# Reading an antibody interface with precorrin methylase

Target, a bacterial precorrin methylase or one domain of it: MIVEFGMGTSLRRGDYTEAAARAVRAALWRNSINLAEYMGVEKGDMRIEVRIACAKPEAVDVAELAGIFPYGQITFAVEKGGLDVERPEGVGKPMVMAQAALIVSLEVLQ

Starting antibody Fv: VH: EVQLVESGGGLVQPGGSLRLSCAASGFTLSKSPMNWVRQAPGKGLEWVSWISKDGNYKYYADSVKGRFTISRDNAKNSLSLQMNSLRDEDTAVYYCARIKTSLDKEKKDVWGQGTTVTVSS VL: DIQMTQSPSSVSASVGDRVTITCRASQGISAYLAWYQQKPGKAPKFLIYAASRLESGVPSRFSGSGSGTDFTLTISSLQPEDFATYYCLQYLNPAKTFGGGTKVEIK

In silico complex, binder last:
């Protein structure tokens, strides 16, 4: 089991899906060397649990995040978290931050 | 104006095969993931399969995994379901659907009217 | 694999009644829950998404609530056109799950 973390933001658009996608991509980028070590494993046998935290979990379009992964069995958990920052003078959408955890394991027979 | 139309249903014997098609009009299919959902006579809705917008990632219900293959042809704005090794319990109305997953009010949930598959000796 | 348990399986009600339908998820799905209405011979009609948000054109007598594992659809004053079967759908993952359905019948 390998766990990698990422953080992503959407500063202009306040877009929770964009922030979550950036968090997932950051976690994938950090894990790139470790994934190369697992390349000898059948790609369909990897399980990837994607845990996302942001201030408005329901605003994340999870279907857009599934397309980030080239292979593996992908499942999602989206929970409340993140650290949104209000714009100066309280006008407009907040600056959005999302966190992601990728929990990578092999499919295990039990 | 936005429409999904299924075709390819029919009567088939157990062990047989059918290929369902779904044609989209009024929107670009390549911009969204797509689903197949079925409903056996007198029963509830059962999700069958999902395909990513580029067609590279696919999910299946356990009841059909290994027997059904979802695919899409984005150039033809169409979705397909290849059904092999059909069983009596596969008898159902099959819908293709763009299931809304976004909070964007402009992205709409869209279902076809369904095509009937009957698997009978 | 996320299971959805919907109850009751049926309810007999009169026009004007308040009807409550529940769905329970086997694990947390945040607010990734939709409600559908289906009449015989028709494709499902989308009512509610994100647990509580009404789709455009859906009457305000329909409301949804819940988050996590427990969800409710309420029809505050049942109308003749509301006699139908209702389904919840979890859409957290690419693999989706419908509840077993609730048939709302005229008493």
């Amino acid at each position: 089991m390998i766990v990698e973390f990422g953080m992503g933001t959407s500063l202009r658009r306040g877009d929770y899906t964009e922030a979550a996608a950036r968090a997932v991509r950051a976690a994938l980028w950090r894990n790139s060397i470790n994934l190369a070590e697992y390349m000898g494993v059948e790609k369909g046998d990897m399980r990837i649990e994607v845990r996302i935290a942001c201030a408005k979990p329901e605003a994340v379009d999870v279907a857009e995040l599934a397309g980030i992964f080239p292979y593996g069995q992908i499942t999602f958990a989206v929970e409340k978290g993140g650290l949104d920052v209000e714009r100066p003078e309280g006008v407009g959408k907040p600056m959005v931050m999302a966190q992601a955890a990728l929990i990578v394991s092999l499919e295990v027979l039990q | 104006e936005v429409q999904l139309v299924e075709s390819g249903g029919g009567l088939v014997q157990p062990g047989g095969s059918l290929r369902l098609s779904c044609a989209a009009s009024g929107f670009t299919l390549s911009k969204s993931p797509m689903n197949w959902v079925r409903q056996a006579p007198g029963k509830g809705l059962e999700w069958v399969s999902w395909i990513s917008k580029d067609g590279n990632y696919k999910y299946y219900a356990d009841s059909v995994k290994g027997r059904f293959t979802i695919s899409r042809d984005n150039a033809k704005n169409s979705l397909s379901l290849q059904m092999n090794s059909l069983r009596d319990e596969d008898t159902a109305v099959y819908y293709c659907a763009r299931i809304k997953t976004s909070l964007d009010k402009e992205k709409k949930d869209v279902w076809g009217q369904g095509t009937t598959v009957t698997v009978s000796s | 694999d996320i299971q959805m348990t919907q109850s009751p399986s049926s309810v007999s009600a009169s026009v004007g009644d308040r009807v409550t339908i529940t769905c329970r998820a086997s694990q947390g799905i945040s607010a990734y829950l939709a409600w559908y209405q289906q009449k015989p011979g028709k494709a499902p009609k989308f009512l509610i998404y994100a647990a509580s948000r009404l789709e455009s054109g859906v009457p305000s007598r329909f409301s949804g609530s819940g988050s996590g594992t427990d969800f409710t659809l309420t029809i505050s004053s049942l109308q003749p056109e509301d006699f139908a079967t209702y389904y919840c759908l979890q859409y957290l993952n690419p693999a989706k799950t419908f509840g077993g359905g609730t048939k709302v019948e005229i008493k």

The site includes a largely helical stretch from P57 to G67, containing the acidic E58 and E64, and the strand residues I74, T75, F76 and V78. K56, V60, D61, F69 and P70 lie in loops. Antibody residues are always marked heavy or light, and all others belong to the target. Numbering runs sequentially along each chain and follows no antibody scheme.

All structures and binding outcomes here come from computation, and none is measured.

## Heavy CDR-H2 and CDR-H3

Q: Round 1 combines heavy Y57N in CDR-H2 with heavy S102V in CDR-H3. How does the pair compare with the start?

A: It is computed to be strongly unfavorable. In the starting design, heavy Y57 lies against P70, Y71, G72 and I74 and hydrogen bonds to the G72 backbone, while heavy S102 rests on D61. The variant has no reliable predicted pose, so its contacts are unknown, and neither substitution can be blamed alone.

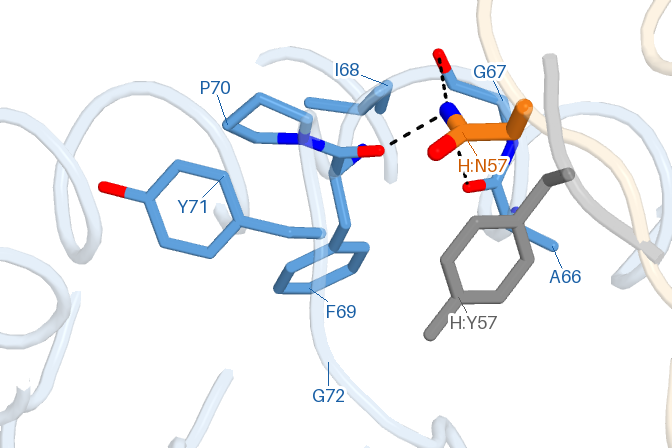
Heavy Y57N near target P70, Y71 and G72, with the old side chain gray, the new one orange and target residues blue. Dashes in these pictures mark polar contacts in a single prediction; the discussion ignores those that don't recur across predictions.

Q: What does heavy Y59R, also in CDR-H2, do in round 2?

A: This substitution is computed to be highly unfavorable. The tyrosine packs against I74 and hydrogen bonds to its backbone, but with arginine the antibody cannot be placed with confidence. A flexible, charged side chain may be a poor replacement for a ring beside a nonpolar residue.

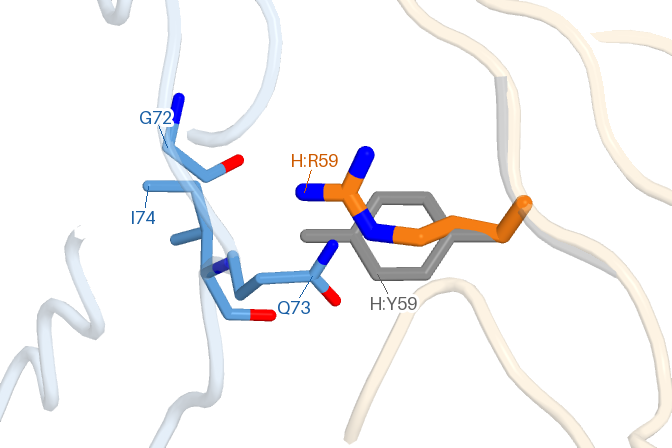
Heavy Y59R, laid onto the earlier design's pose, beside target G72, Q73 and I74.

## The CDR3 loops and their neighbors

Q: Round 3 introduces light N93Y in CDR-L3. What follows?

A: The change is computed to be very unfavorable. Light N93 sits against T75 and hydrogen bonds to the F76 backbone. A short amide suits an exposed strand backbone, and the bulky tyrosine probably cannot reproduce that geometry, although there is no trustworthy pose to confirm it.

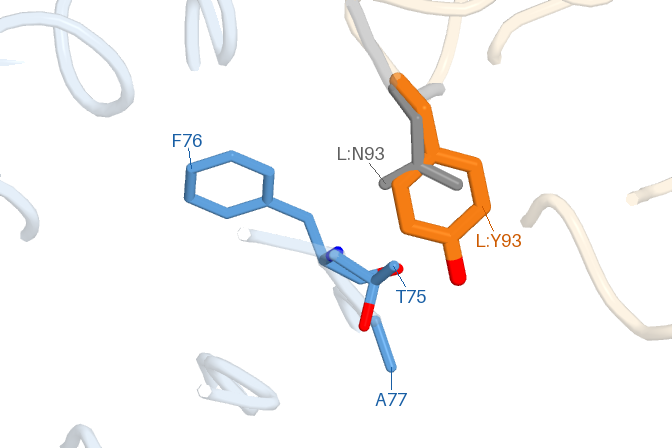
Light N93Y, superimposed on the earlier design's pose, with target T75, F76 and A77.

Q: How does heavy L103H in CDR-H3 fare in round 4?

A: Histidine is computed to be unfavorable by a wide margin, so the start remains the best design so far. The leucine covers E58 and A59, whereas the variant's placement is uncertain. A rigid polar ring may fit that helical surface less well than an aliphatic chain.

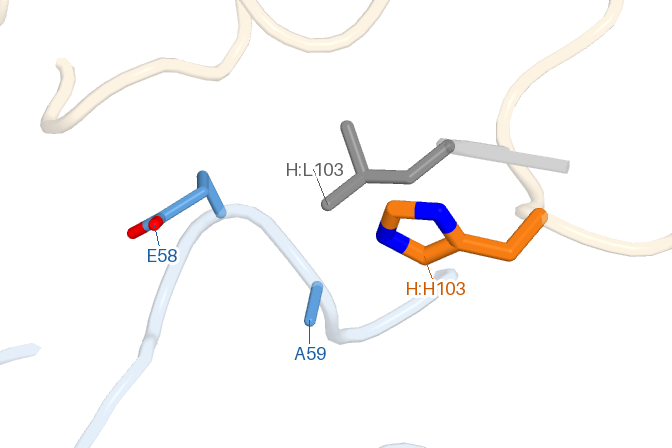
Heavy L103H next to target E58 and A59.

Q: Round 5 pairs heavy Y57V with light P94I in CDR-L3. What is the result?

A: Together they are computed to be favorable, and both are carried forward. Heavy V57 gives up the tyrosine's contacts around P70 and only grazes A66, G67 and F69. Light P94 lies on F76, while its replacement, light I94, meets A63 and A66. Heavy W50 also loses its contact with A66.

Nonpolar packing on the two helix alanines might outweigh the losses, but the round does not separate the two substitutions. It does show that the design can do without tyrosine at heavy 57.

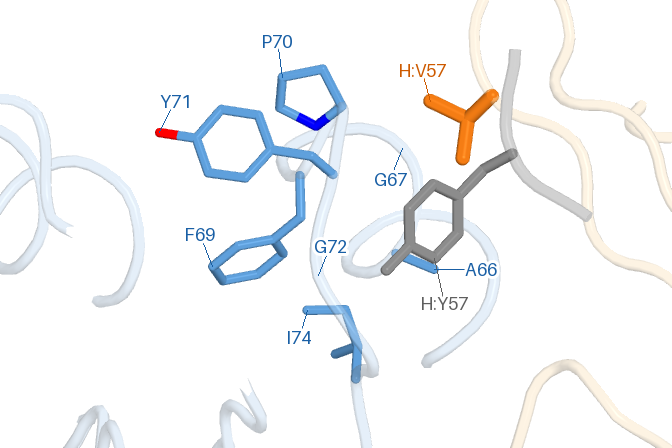
Heavy Y57V among target A66, G67, F69 and P70.

Q: With that pair in place, what comes of heavy S102K in round 6?

A: Lysine is computed to be strongly unfavorable and is dropped. Heavy S102 touches D61, so a positive charge might seem a natural partner, yet no dependable pose emerges. One possible reading is that the position has room only for a small side chain, whatever the charge.

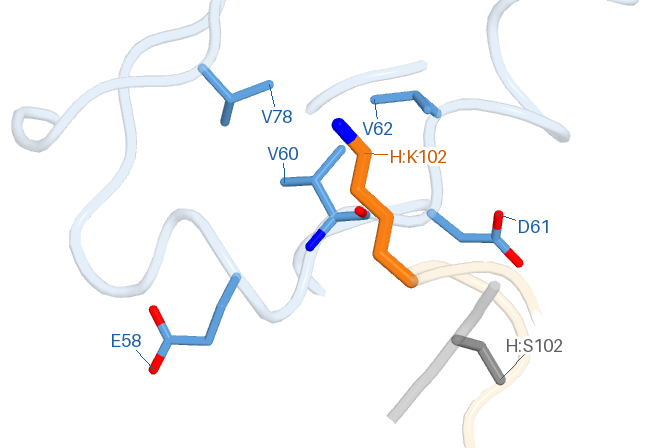
Heavy S102K, placed on the earlier design's pose, near target V60, D61 and V62.

## Around the P57 to V62 stretch

Q: Round 7 makes light S30T in CDR-L1. What difference does one methyl group make?

A: The substitution is computed to be favorable and joins the best design so far. Serine only brushes V78, whereas threonine packs against P57 and hydrogen bonds to the V78 backbone. Elsewhere, heavy Y59 picks up packing on I74. The methyl plausibly adds surface while helping to orient the hydroxyl.

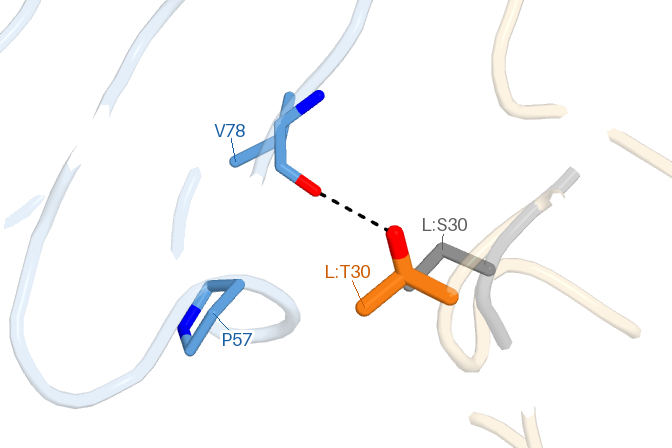
Light S30T with target P57 and V78.

Q: What happens when round 8 combines heavy L103I with light Y32N in CDR-L1?

A: The combination is computed to be highly unfavorable. Light Y32 hydrogen bonds to the backbones of P57 and V60 and lies against E58, V62 and V78, while heavy L103 covers E58 and A59. The variant cannot be positioned reliably, and this round alone cannot say which substitution is responsible.

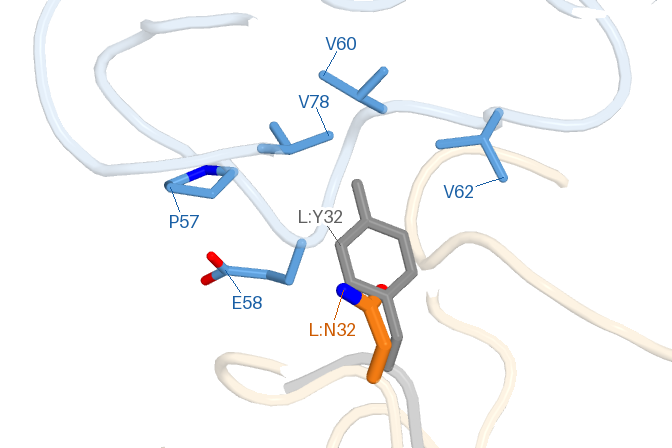
Light Y32N amid target P57, E58, V60, V62 and V78.

Q: In round 9, how does the design respond to heavy L103P?

A: Proline is computed to be unfavorable, so leucine stays. The contact with A59 survives, but the one with E58 disappears. Proline's shorter reach is a likely cause, and its constrained backbone may contribute.

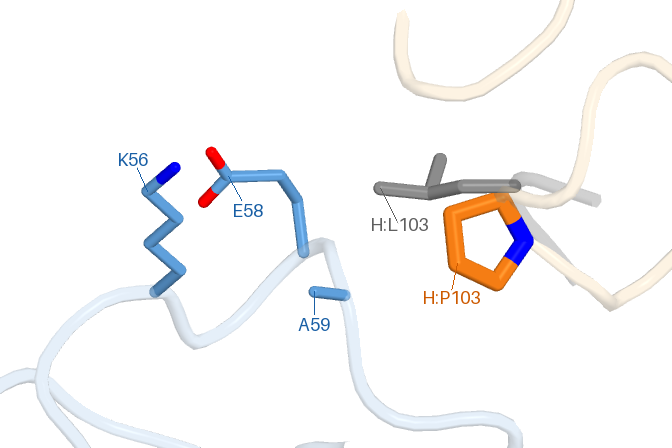
Heavy L103P near target K56, E58 and A59.

Q: Round 10 turns to CDR-L2 with light R53N. What is its effect?

A: It is computed to be about neutral, and arginine is retained. Light R53 forms a salt bridge with E58 in the starting design, but in the best design so far it sits near the similarly charged K56. Asparagine makes no consistent target contact, so removing the possible repulsion brings no evident benefit.

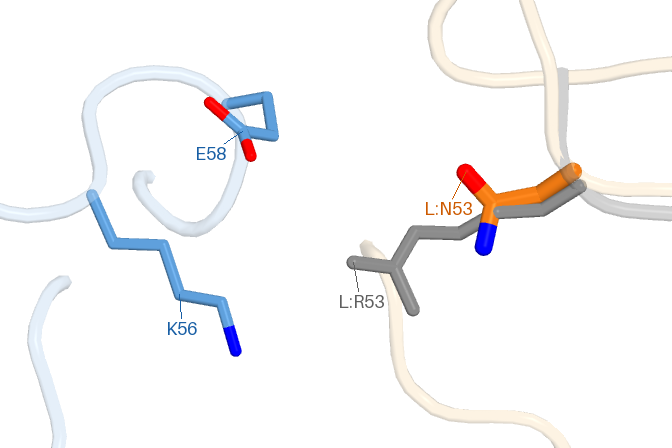
Light R53N with target K56 and E58.

Q: How does light Y32N do by itself in round 11?

A: Alone, it is computed to be very unfavorable, again with no reliable pose. This substitution is therefore enough to account for round 8. Asparagine can form hydrogen bonds, but it is probably too short to reach the P57 and V60 backbones, and it has no ring to lay against V62 and V78.

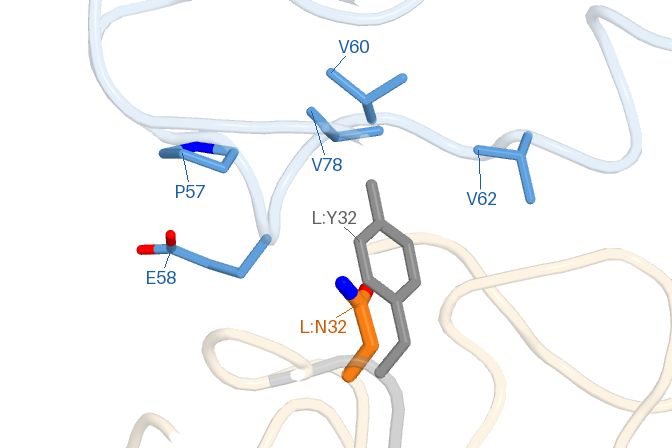
Light Y32N facing target P57, V60, V62 and V78.

## Light CDR-L3 and CDR-L1

Q: Round 12 places light K96F in CDR-L3. How does it compare with the best design so far?

A: Phenylalanine is computed to be favorable and is kept. The lysine has no lasting target contact, and the new ring only skims A63. Nearby, light L92 gains packing on V62 and light N93 on F76. Meanwhile light I94 leaves A63, and heavy Y59 loses both its packing and its hydrogen bond with I74.

The direct contact is too slight to explain the outcome. Replacing a charge with a nonpolar ring may instead help the loop settle against the target.

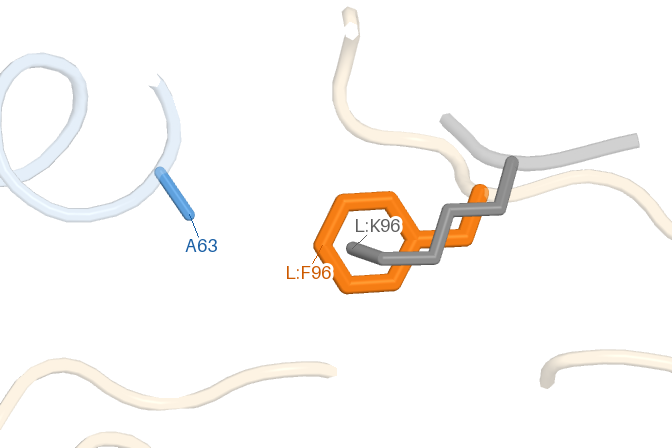
Light K96F beside target A63.

Q: What do heavy S102H and light Y32V do together in round 13?

A: They are computed to be strongly unfavorable. Neither new side chain holds a target contact, so the serine's contact with D61 and the tyrosine's whole network vanish. The antibody also shifts, heavy L103 comes off E58, and light T30 loses its hydrogen bond to V78. Either substitution, or both, could drive the disruption.

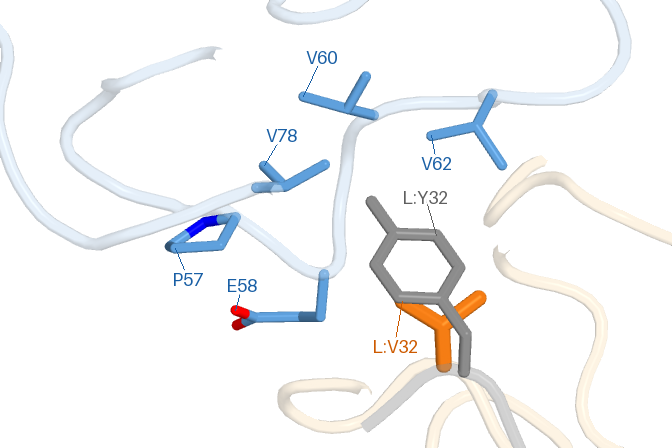
Light Y32V with target P57, E58, V60, V62 and V78.

Q: Round 14 couples light Y32L with light L92P in CDR-L3. What is the outcome?

A: This pair is computed to be unfavorable to a large degree. Light L32 keeps only the packing on V62, having no hydroxyl for the backbone hydrogen bonds. Where light L92 packs against V62 and F76, proline makes just glancing contact with them and with I74 and T75.

Light I94 gains contact with A66, but light T30 and light N93 lose their hydrogen bonds to the strand, and light N93 also leaves T75. Both loops seem to loosen, though the share due to each substitution is unknown.

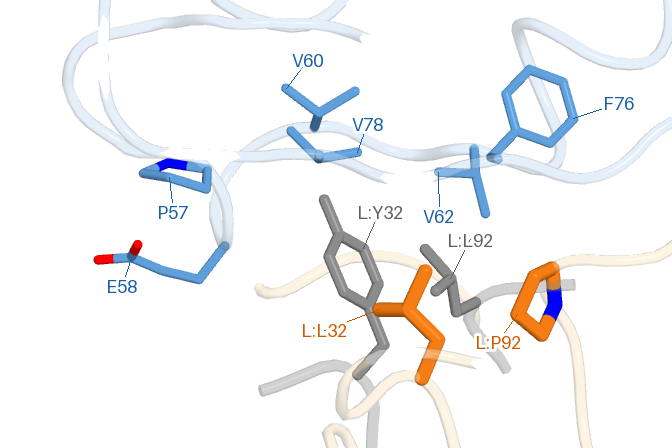
Light Y32L and light L92P near target P57, V60, V62, F76 and V78.

## Heavy CDR-H3 and the surface around E58 and D61

Q: Round 15 tests heavy L103I alone. How does it fare?

A: Isoleucine is computed to be essentially neutral and is not adopted. It covers E58 and A59 just as leucine does. Although the design now carries light K96F, this supports light Y32N as the main problem in round 8.

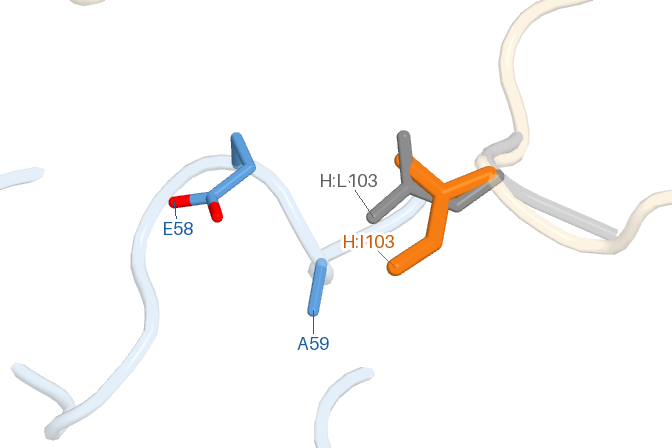
Heavy L103I against target E58 and A59.

Q: What about heavy L103M in round 16?

A: Methionine, too, is computed to make little difference, and leucine remains. Packing on E58 and A59 is preserved, and light F96 gains fuller contact with A63 without a clear advantage. The position appears to accept several nonpolar side chains of roughly leucine's size.

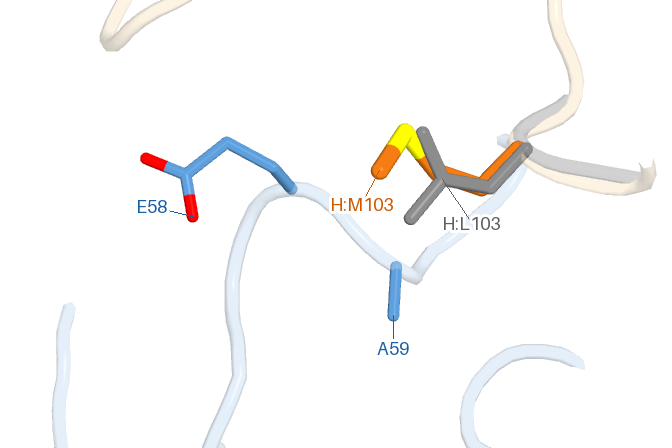
Heavy L103M alongside target E58 and A59.

Q: Round 17 brings together heavy S102E and light Y32Q. What results?

A: The two are computed to be unfavorable, and neither is kept. Heavy E102 replaces the serine's contact with a negative charge close to the acidic D61. Light Q32 preserves the hydrogen bonds to the P57 and V60 backbones but lacks the ring's packing on E58, V62 and V78. Light T30 gains contact with P57, while light L92 loses F76. Charge repulsion and lost packing are both plausible causes, and the round cannot distinguish them.

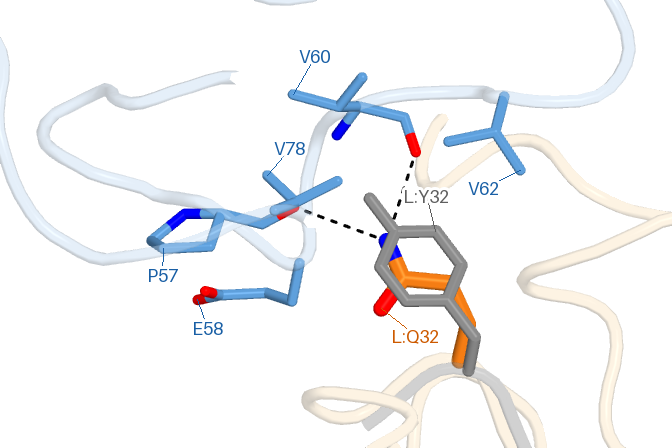
Light Y32Q among target P57, E58, V60, V62 and V78.

## The whole interface

The best design overall comes from round 12 and carries heavy Y57V, light S30T, light P94I and light K96F. Relative to the start it is computed to be strongly favorable, and its interface is predicted with confidence.

Its sequence: VH: EVQLVESGGGLVQPGGSLRLSCAASGFTLSKSPMNWVRQAPGKGLEWVSWISKDGNVKYYADSVKGRFTISRDNAKNSLSLQMNSLRDEDTAVYYCARIKTSLDKEKKDVWGQGTTVTVSS VL: DIQMTQSPSSVSASVGDRVTITCRASQGITAYLAWYQQKPGKAPKFLIYAASRLESGVPSRFSGSGSGTDFTLTISSLQPEDFATYYCLQYLNIAFTFGGGTKVEIK

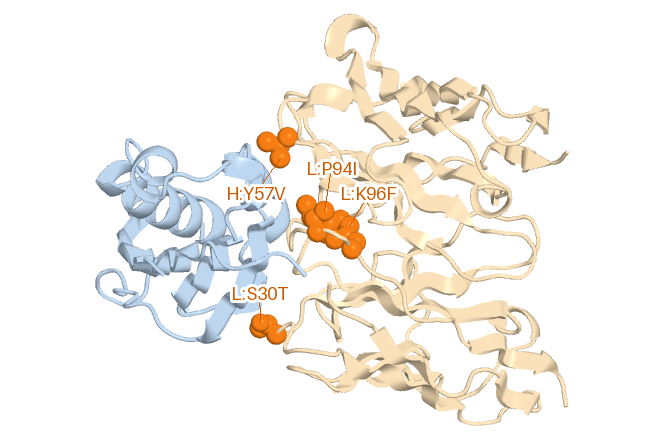
The final complex, with the target pale blue, the antibody pale orange and side chains that differ from the start as orange spheres.

## What this target wants from a binder

The predictions favor a light chain that combines hydrogen bonds to the target backbone with nonpolar packing. Light Y32 does both, reaching P57 and V60 while covering E58, V62 and V78. Short polar side chains, light T30 and light N93, bond to the strand at V78 and F76, and light L92 spans V62 and F76. Phenylalanine is preferred to lysine at light 96, while heavy V57 and light I94 are supported only as a pair.

On the heavy chain, the predictions favor leucine, isoleucine or methionine at position 103, over E58 and A59, and the small serine at position 102, beside D61. Heavy T101 hydrogen bonds to D61 and heavy K53 forms a salt bridge with E64, although neither is varied.

The predictions argue against replacing light Y32, and against tyrosine at light 93, histidine or proline at heavy 103, lysine at heavy 102 and, at least in the starting design, arginine at heavy 59. Proline at light 92 and valine, histidine or glutamate at heavy 102 also call for caution, though each appears only alongside a second substitution.